Binder edits against an EthD domain-containing protein

The target is an EthD domain-containing protein from Sphingomonadaceae.

Target sequence: MARYKLVAFSNAAEGRDDDFNTWYDQQHLPDVCAIPGFISAERFVCAGEGPHKYMAIYEIETDDFEGMLAEFAKRPGTDLMPISDALDFTTAQVGFWQPAKK

Starting minibinder sequence: SKEERIVRLIFKIVINIIKAVLKKRGESGNLIITAKNNKYLFIFDKKTGKEELKYIGEDESKLSSILVSVKLSKKQ

All structures and binding outcomes here are computed predictions, not measurements.

Step 1 changes binder valine 21 to phenylalanine, valine 68 to methionine and lysine 71 to glutamate, and the predicted verdict is unfavorable. In the binder's first helix, Phe21 keeps target Asp85 and Phe89 but loses Leu87. Nearby, binder Arg25 loses its hydrogen bond to the target Leu87 backbone, so the ring may fit this loop poorly. The starting design remains the parent sequence, the best so far, which only an improvement replaces.

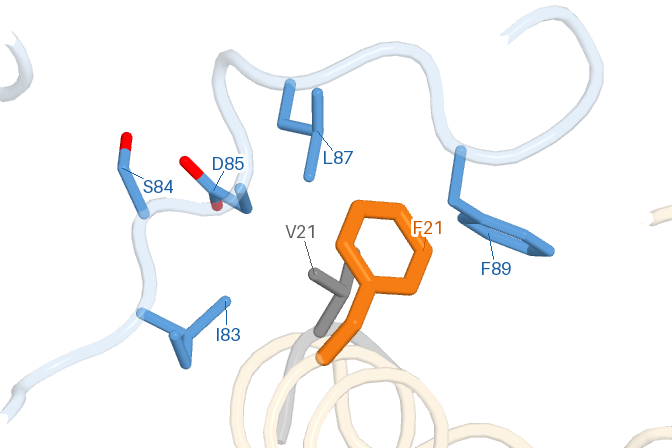
Valine 21 to phenylalanine near target Asp85, Leu87 and Phe89, with the old side chain gray, the new one orange and target residues blue. These views use one predicted model apiece and draw its polar contacts as dashes; a bond that most other predictions lack is treated as absent in the text.

In step 2 the binder carries asparagine 16 to arginine, isoleucine 18 to phenylalanine and valine 68 to phenylalanine, and is predicted to roughly match the parent sequence. Arg16 keeps the hydrogen bond to the target Ala73 backbone and adds others at Lys74 and Pro76. Phe18 still meets target Phe89, while the backbone bond of position 68 moves from target Val94 to Phe96. The added bonds bring no net gain, and the edits are dropped.

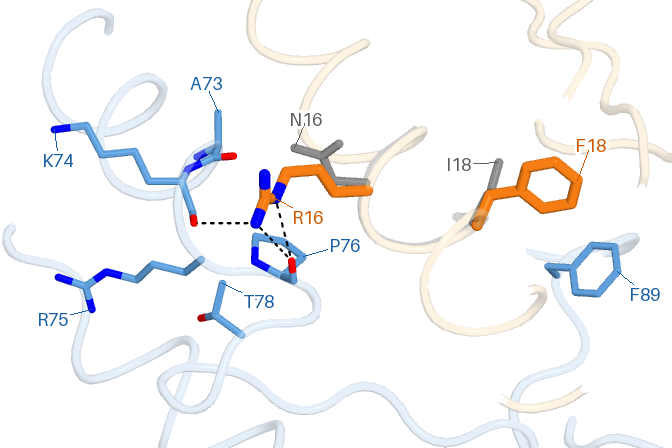
Asparagine 16 to arginine and isoleucine 18 to phenylalanine, with target Ala73, Lys74, Pro76 and Phe89.

Step 3 evaluates asparagine 16 to isoleucine, valine 21 to methionine and lysine 71 to alanine, and the computed call is strongly unfavorable. The Ile16 side chain cannot hydrogen-bond to target Ala73. Met21 reaches target Ile83 and Ser84, while binder Ile17 and Ala20 lose their hold on that isoleucine. The longer side chain may be displacing its neighbors.

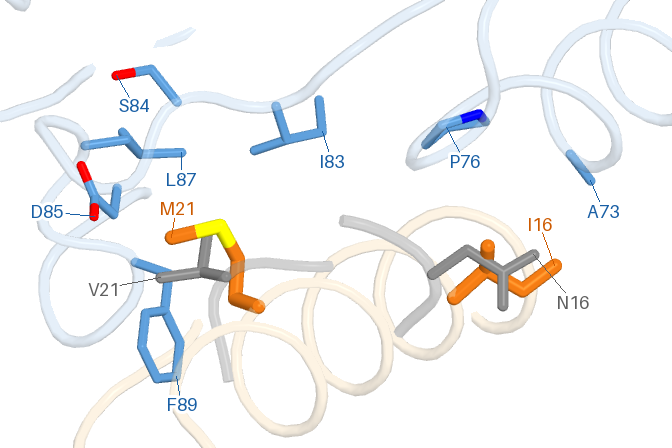
Valine 21 to methionine and asparagine 16 to isoleucine, with target Ala73, Pro76, Ile83 and Phe89.

With isoleucine 17 to threonine, arginine 25 to lysine and lysine 71 to glutamate in place, the step 4 binder is predicted to be about level with the parent sequence. Thr17 keeps target Ile83 but loses Pro76. Lys25 rests against target Asp85 without arginine's hydrogen bonds to the loop backbone, which suggests that those bonds are dispensable here. The parent sequence stands.

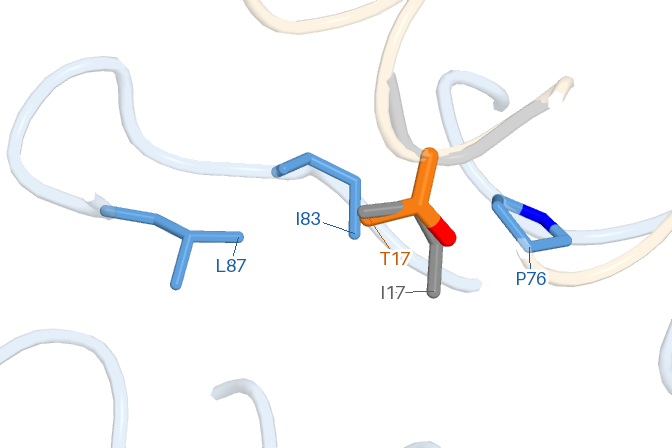
Isoleucine 17 to threonine, with target Pro76, Ile83 and Leu87.

Following valine 14 to leucine, arginine 25 to alanine and leucine 67 to glutamine in step 5, predicted binding is weaker. Leu14 sits more fully against target Val94, but Ala25 scarcely reaches target Asp85. Binder Ile66 and Val68 also lose their backbone hydrogen bonds to target Phe96 and Val94. Loosening both the loop contact and the strand pairing probably outweighs the added packing.

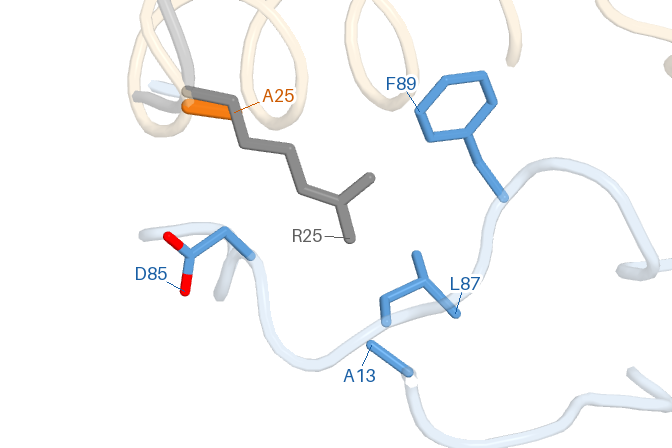
Arginine 25 to alanine, with target Asp85, Leu87 and Phe89.

Step 6 tests lysine 2 to isoleucine, leucine 31 to valine and serine 65 to tyrosine, and the result is a tighter predicted binder. Val31, in the binder's first strand, contacts target Phe89 as leucine did. Neither Ile2 nor Tyr65 has a lasting contact with the target, and binder Ile66 loses its backbone bond to target Phe96. The contacts do not explain the gain. All three edits enter the parent sequence.

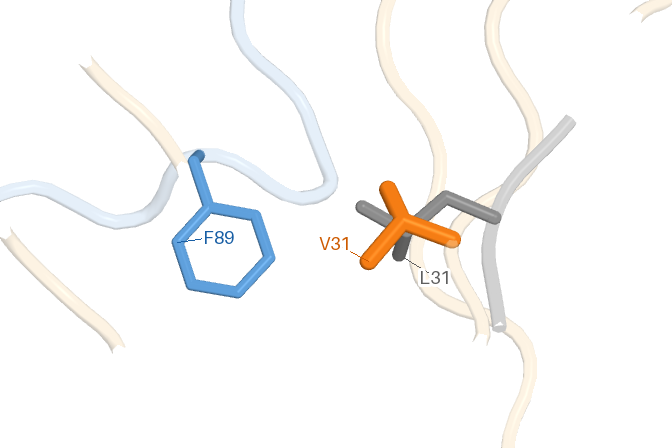
Leucine 31 to valine beside target Phe89.

For leucine 9 to phenylalanine, leucine 22 to methionine and leucine 67 to methionine in step 7, the predicted verdict is unfavorable. Phe9 covers the same helical patch of target Glu66, Leu69 and Ala70, and Met22 stays on target Phe89. Met67 trades a glancing contact with target Val94 and Gly95 for packing against Gln93. Nothing here clearly accounts for the decline.

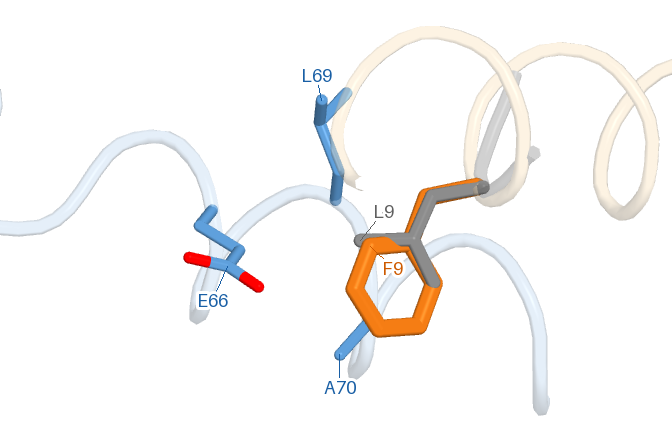
Leucine 9 to phenylalanine, with target Glu66, Leu69 and Ala70.

The step 8 binder carries isoleucine 10 to leucine, isoleucine 18 to methionine and leucine 72 to asparagine, and is predicted to underperform the parent sequence. Leu10 retains target Leu69 and Phe96, and Met18 retains target Phe89. The polar Asn72 keeps target Thr90 but leaves Phe89, and binder Val70 loses its backbone bond to target Ala92. The cost may therefore lie at this end of the binder's fourth strand.

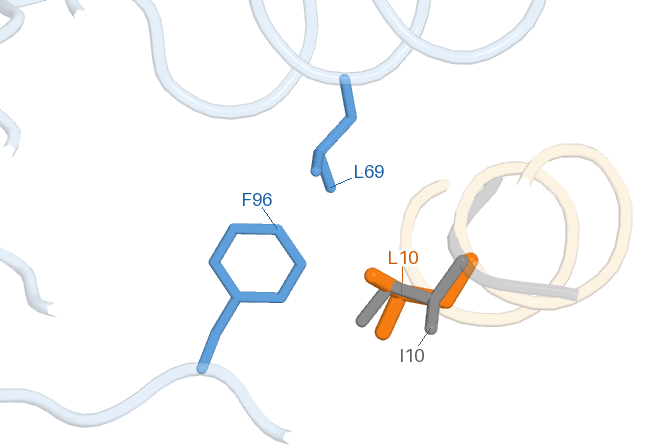
Isoleucine 10 to leucine, with target Leu69 and Phe96.

Step 9 evaluates isoleucine 6 to valine, valine 31 to arginine and valine 68 to leucine, and the computed call is unfavorable. Val6 still meets target Phe65 and Leu69, while Arg31 brings a charge beside target Phe89 and reaches Thr90. Binder Leu68 and Val70 lose the backbone bonds to target Val94 and Ala92, making weakened strand pairing a plausible cause.

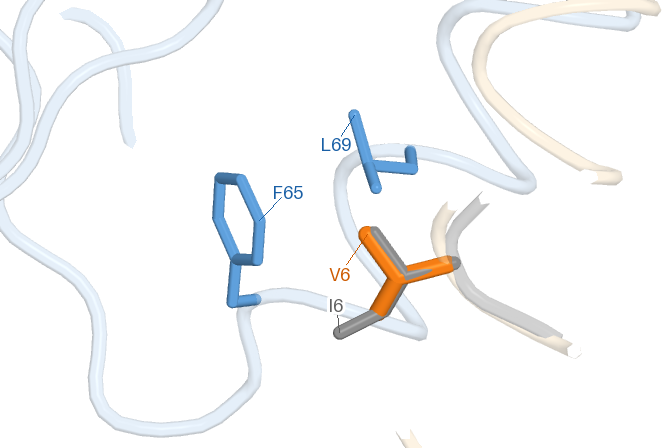
Isoleucine 6 to valine, with target Phe65 and Leu69.

With leucine 9 to threonine, valine 21 to leucine and valine 70 to tyrosine in place, the step 10 binder is predicted to fall far below the parent sequence. The short Thr9 loses target Glu66, and Leu21 exchanges target Asp85 for Ile83. Tyr70 lies against target Phe89 and Ala92 but lacks valine's backbone bond to the latter. Any of these shifts could contribute.

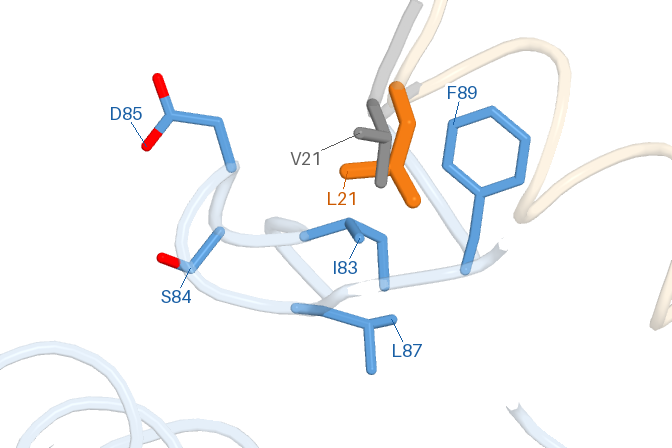
Valine 21 to leucine, with target Ile83, Asp85, Leu87 and Phe89.

Following leucine 9 to tyrosine, asparagine 16 to glutamine and isoleucine 66 to tyrosine in step 11, predicted binding is about as strong as before. Tyr9 keeps leucine's partners, so there appears to be room for a ring. Gln16 stays on target Pro76 without the hydrogen bond to Ala73, and binder Tyr66 only grazes target Phe96, as isoleucine did. The edits are not carried forward.

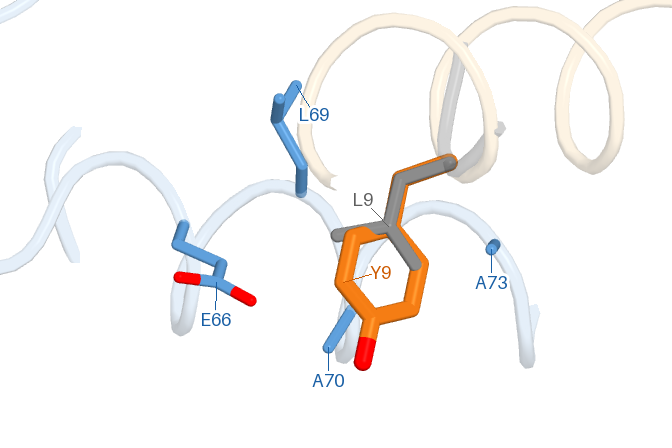
Leucine 9 to tyrosine, with target Glu66, Leu69, Ala70 and Ala73.

Step 12 tests isoleucine 13 to phenylalanine, leucine 67 to glutamine and serine 69 to lysine, and the result is a looser predicted binder. Phe13 keeps target Phe72 and Ala73, leaves Leu69 and reaches Pro76 and Val94. Gln67 takes over the hydrogen bond to target Gln93 from binder position 69. Binder Val68 loses its backbone bond to target Val94, so the new side-chain contacts may come at the expense of strand pairing.

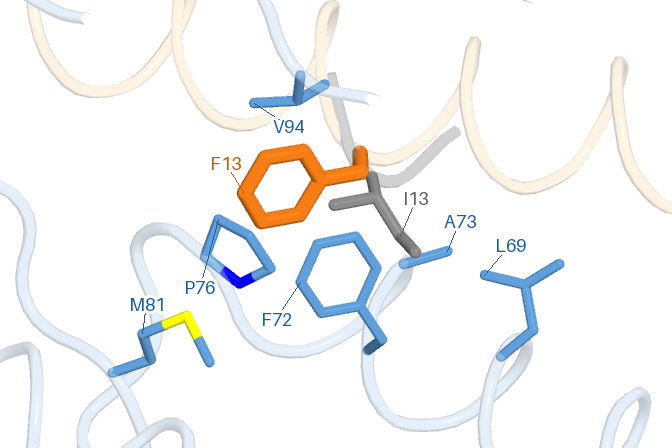
Isoleucine 13 to phenylalanine, with target Leu69, Phe72, Ala73, Pro76 and Val94.

For isoleucine 66 to tyrosine, leucine 67 to glutamate and leucine 72 to proline in step 13, the predicted verdict is favorable. Binder Tyr66 now meets target Phe65 and restores the backbone bond to Phe96. Glu67 settles against target Gly95, and Pro72 keeps target Thr90 while trading Phe89 for Thr91. Binder Val31 and Val70 also gain target Thr90, although binder Ile10 and Ser69 lose contact with target Leu69 and Gln93.

A better seat for both ends of the binder's fourth strand is a plausible explanation, perhaps helped by proline's rigidity. Tyr66 makes no such contacts in step 11, so the credit belongs to the combination. All three edits join the parent sequence.

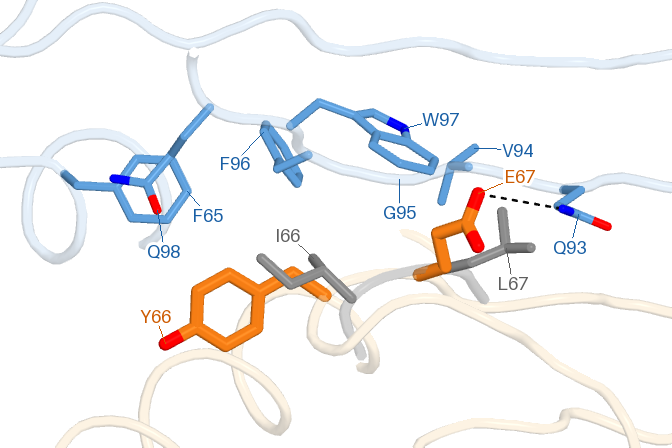
Leucine 67 to glutamate and isoleucine 66 to tyrosine, with target Phe65, Gly95 and Phe96.

In step 14 the binder carries leucine 9 to glutamate, arginine 25 to proline and glutamate 67 to histidine, and is predicted to underperform the parent sequence by a wide margin. Glu9 loses target Glu66, possibly through charge repulsion, and His67 shifts from target Gly95 to Gln93. Pro25 has no stable target contact, and binder Lys24 lets go of target Ile83 and Asp85, as might follow if proline distorts the helix.

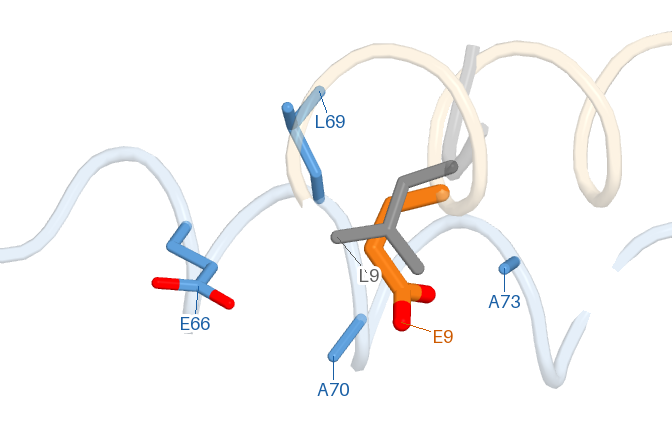
Leucine 9 to glutamate, with target Glu66, Leu69 and Ala70.

Step 15 evaluates arginine 5 to histidine, asparagine 16 to phenylalanine and valine 21 to leucine, and the computed call is strongly unfavorable. His5 replaces the salt bridge to target Glu66 with a hydrogen bond, and Phe16 gives up the bond to the target Ala73 backbone. Leu21 spreads onto target Ile83 and Ser84, while binder Lys24 loses target Asp85. The broader packing apparently fails to make up for these losses.

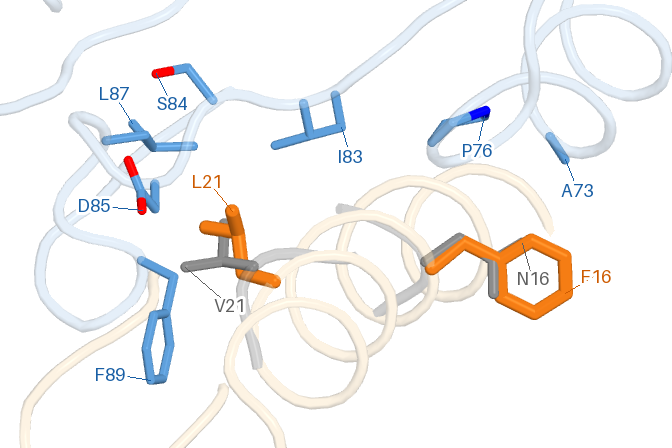
Valine 21 to leucine and asparagine 16 to phenylalanine, with target Ala73, Pro76, Ile83 and Asp85.

With leucine 9 to lysine, lysine 24 to arginine and valine 31 to glutamate in place, the step 16 binder is predicted to do far worse than the parent sequence. Lys9 gains a salt bridge to target Glu66, but Arg24 loses the hydrogen bond to the target Ile83 backbone. Glu31 puts a carboxylate near the nonpolar ring of target Phe89, probably a poor match. Binder Lys71 also loses its backbone bond to target Thr90.

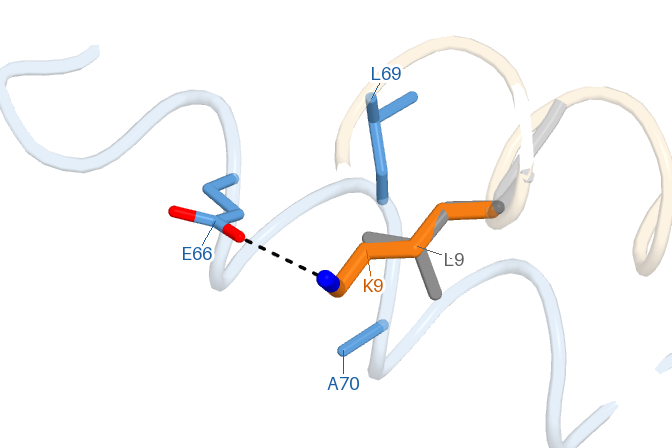
Leucine 9 to lysine, with target Glu66, Leu69 and Ala70.

Following isoleucine 10 to methionine, valine 21 to leucine and valine 68 to phenylalanine in step 17, predicted binding is much weaker. Met10 adds target Leu69, Leu21 adds target Ile83, and Phe68 keeps the backbone bond to target Val94. However, binder Lys24 leaves target Asp85, and binder Lys71 loses its bond to target Thr90. Since Phe68 also appears in the neutral step 2, extra bulk at position 21 is a likelier cause, though it is not isolated.

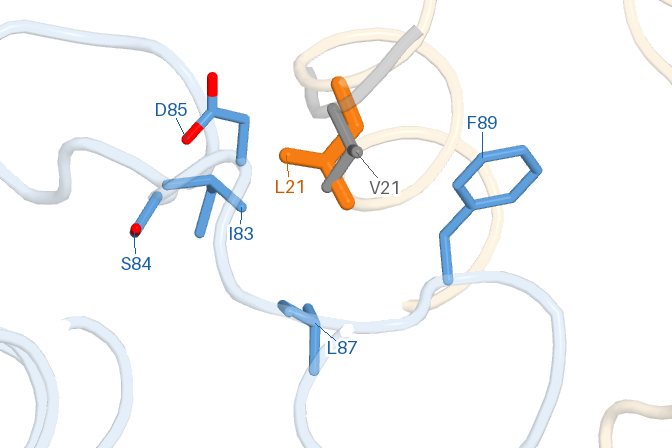
Valine 21 to leucine beside target Ile83, Asp85, Leu87 and Phe89.

Step 18 tests asparagine 16 to phenylalanine, lysine 24 to isoleucine and arginine 25 to tyrosine, and the result is a far looser predicted binder. Phe16 and Ile24 still touch the target but lose the hydrogen bonds to its backbone at Ala73 and Ile83. Tyr25 keeps the bond to target Asp85 but leaves Phe89, and binder Lys71 again unpairs from target Thr90. Nonpolar side chains seem ill suited to these stretches of target backbone.

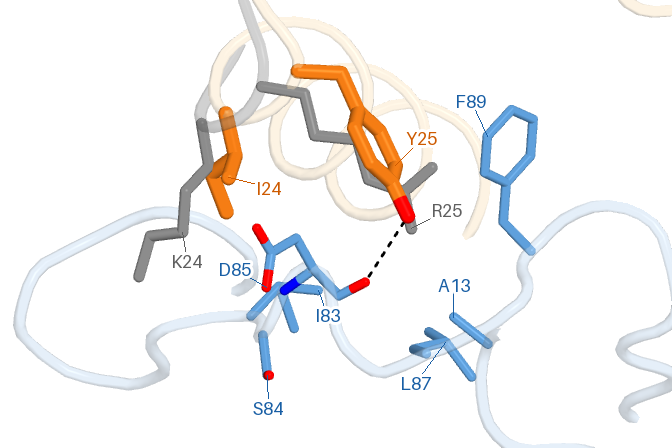
Arginine 25 to tyrosine and lysine 24 to isoleucine, with target Ile83, Asp85 and Phe89.

For lysine 12 to glutamine, leucine 63 to arginine and glutamate 67 to serine in step 19, the predicted verdict is unfavorable. Gln12 stays on target Ala73, and Arg63, like leucine, only brushes target Gln93. Ser67 loses the packing against target Gly95, while binder Val21, Arg25 and Val31 lose target Leu87, Phe89 and Thr90, respectively. These scattered losses may together explain the decline.

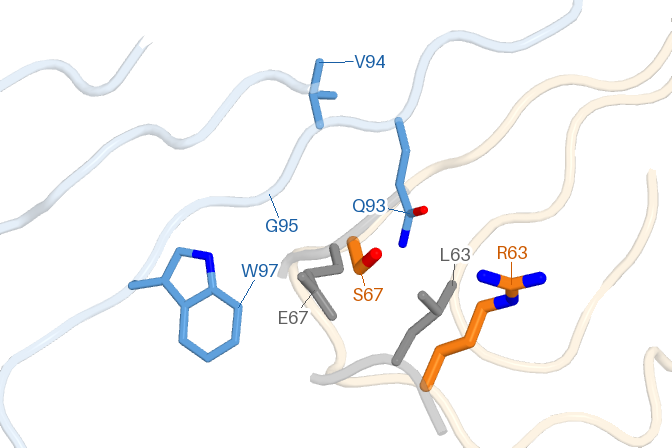
Glutamate 67 to serine and leucine 63 to arginine, with target Gln93, Val94 and Gly95.

The best design overall comes from step 13 and differs from the start by Ile2, Val31, Tyr65, Tyr66, Glu67 and Pro72. It is predicted to bind better than the starting design, and its interface is modelled with confidence.

Final sequence: SIEERIVRLIFKIVINIIKAVLKKRGESGNVIITAKNNKYLFIFDKKTGKEELKYIGEDESKLSYYEVSVKPSKKQ

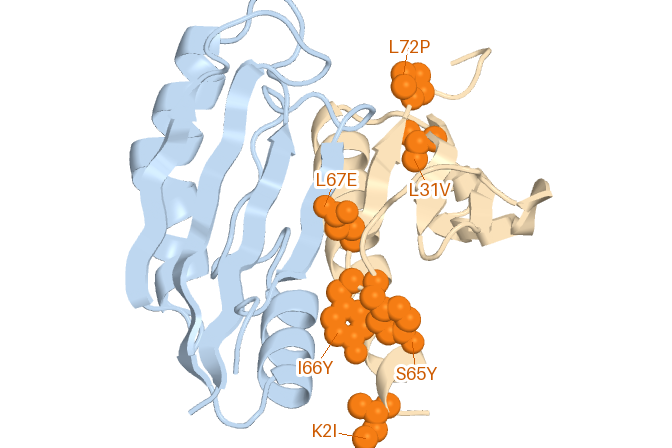
The final complex, with the target pale blue, the binder pale orange and the side chains that differ from the start as orange spheres.

The predictions favor a binder that lays a helix across the target's helix and adjoining loop, and pairs a strand with the target from Thr90 to Phe96. Because the edits come in groups, preferences at single positions are inferences. On the binder helix, Arg5 supplies a positive partner for target Glu66, while nonpolar residues at 6, 9, 10 and 13 cover target Phe65, Leu69, Phe72 and Phe96. Binder Ile17 and Ala20 meet target Ile83, and binder Ile18, Val21, Leu22 and Val31 gather around target Phe89. Hydrogen-bond donors suit the positions facing target backbone: asparagine, glutamine or arginine at 16, lysine at 24, and arginine or lysine at 25. Along the pairing strand, the favored combination is Tyr66, Glu67 and Pro72, with valines at 68 and 70.

The predictions argue most consistently against enlarging binder Val21, since every design with leucine, methionine or phenylalanine there does worse. They also disfavor designs with nonpolar residues at 16 or 24, charges at 9 or 31, or alanine or proline at 25, and those that gain side-chain contacts by giving up backbone pairing with target Thr90, Ala92 or Val94.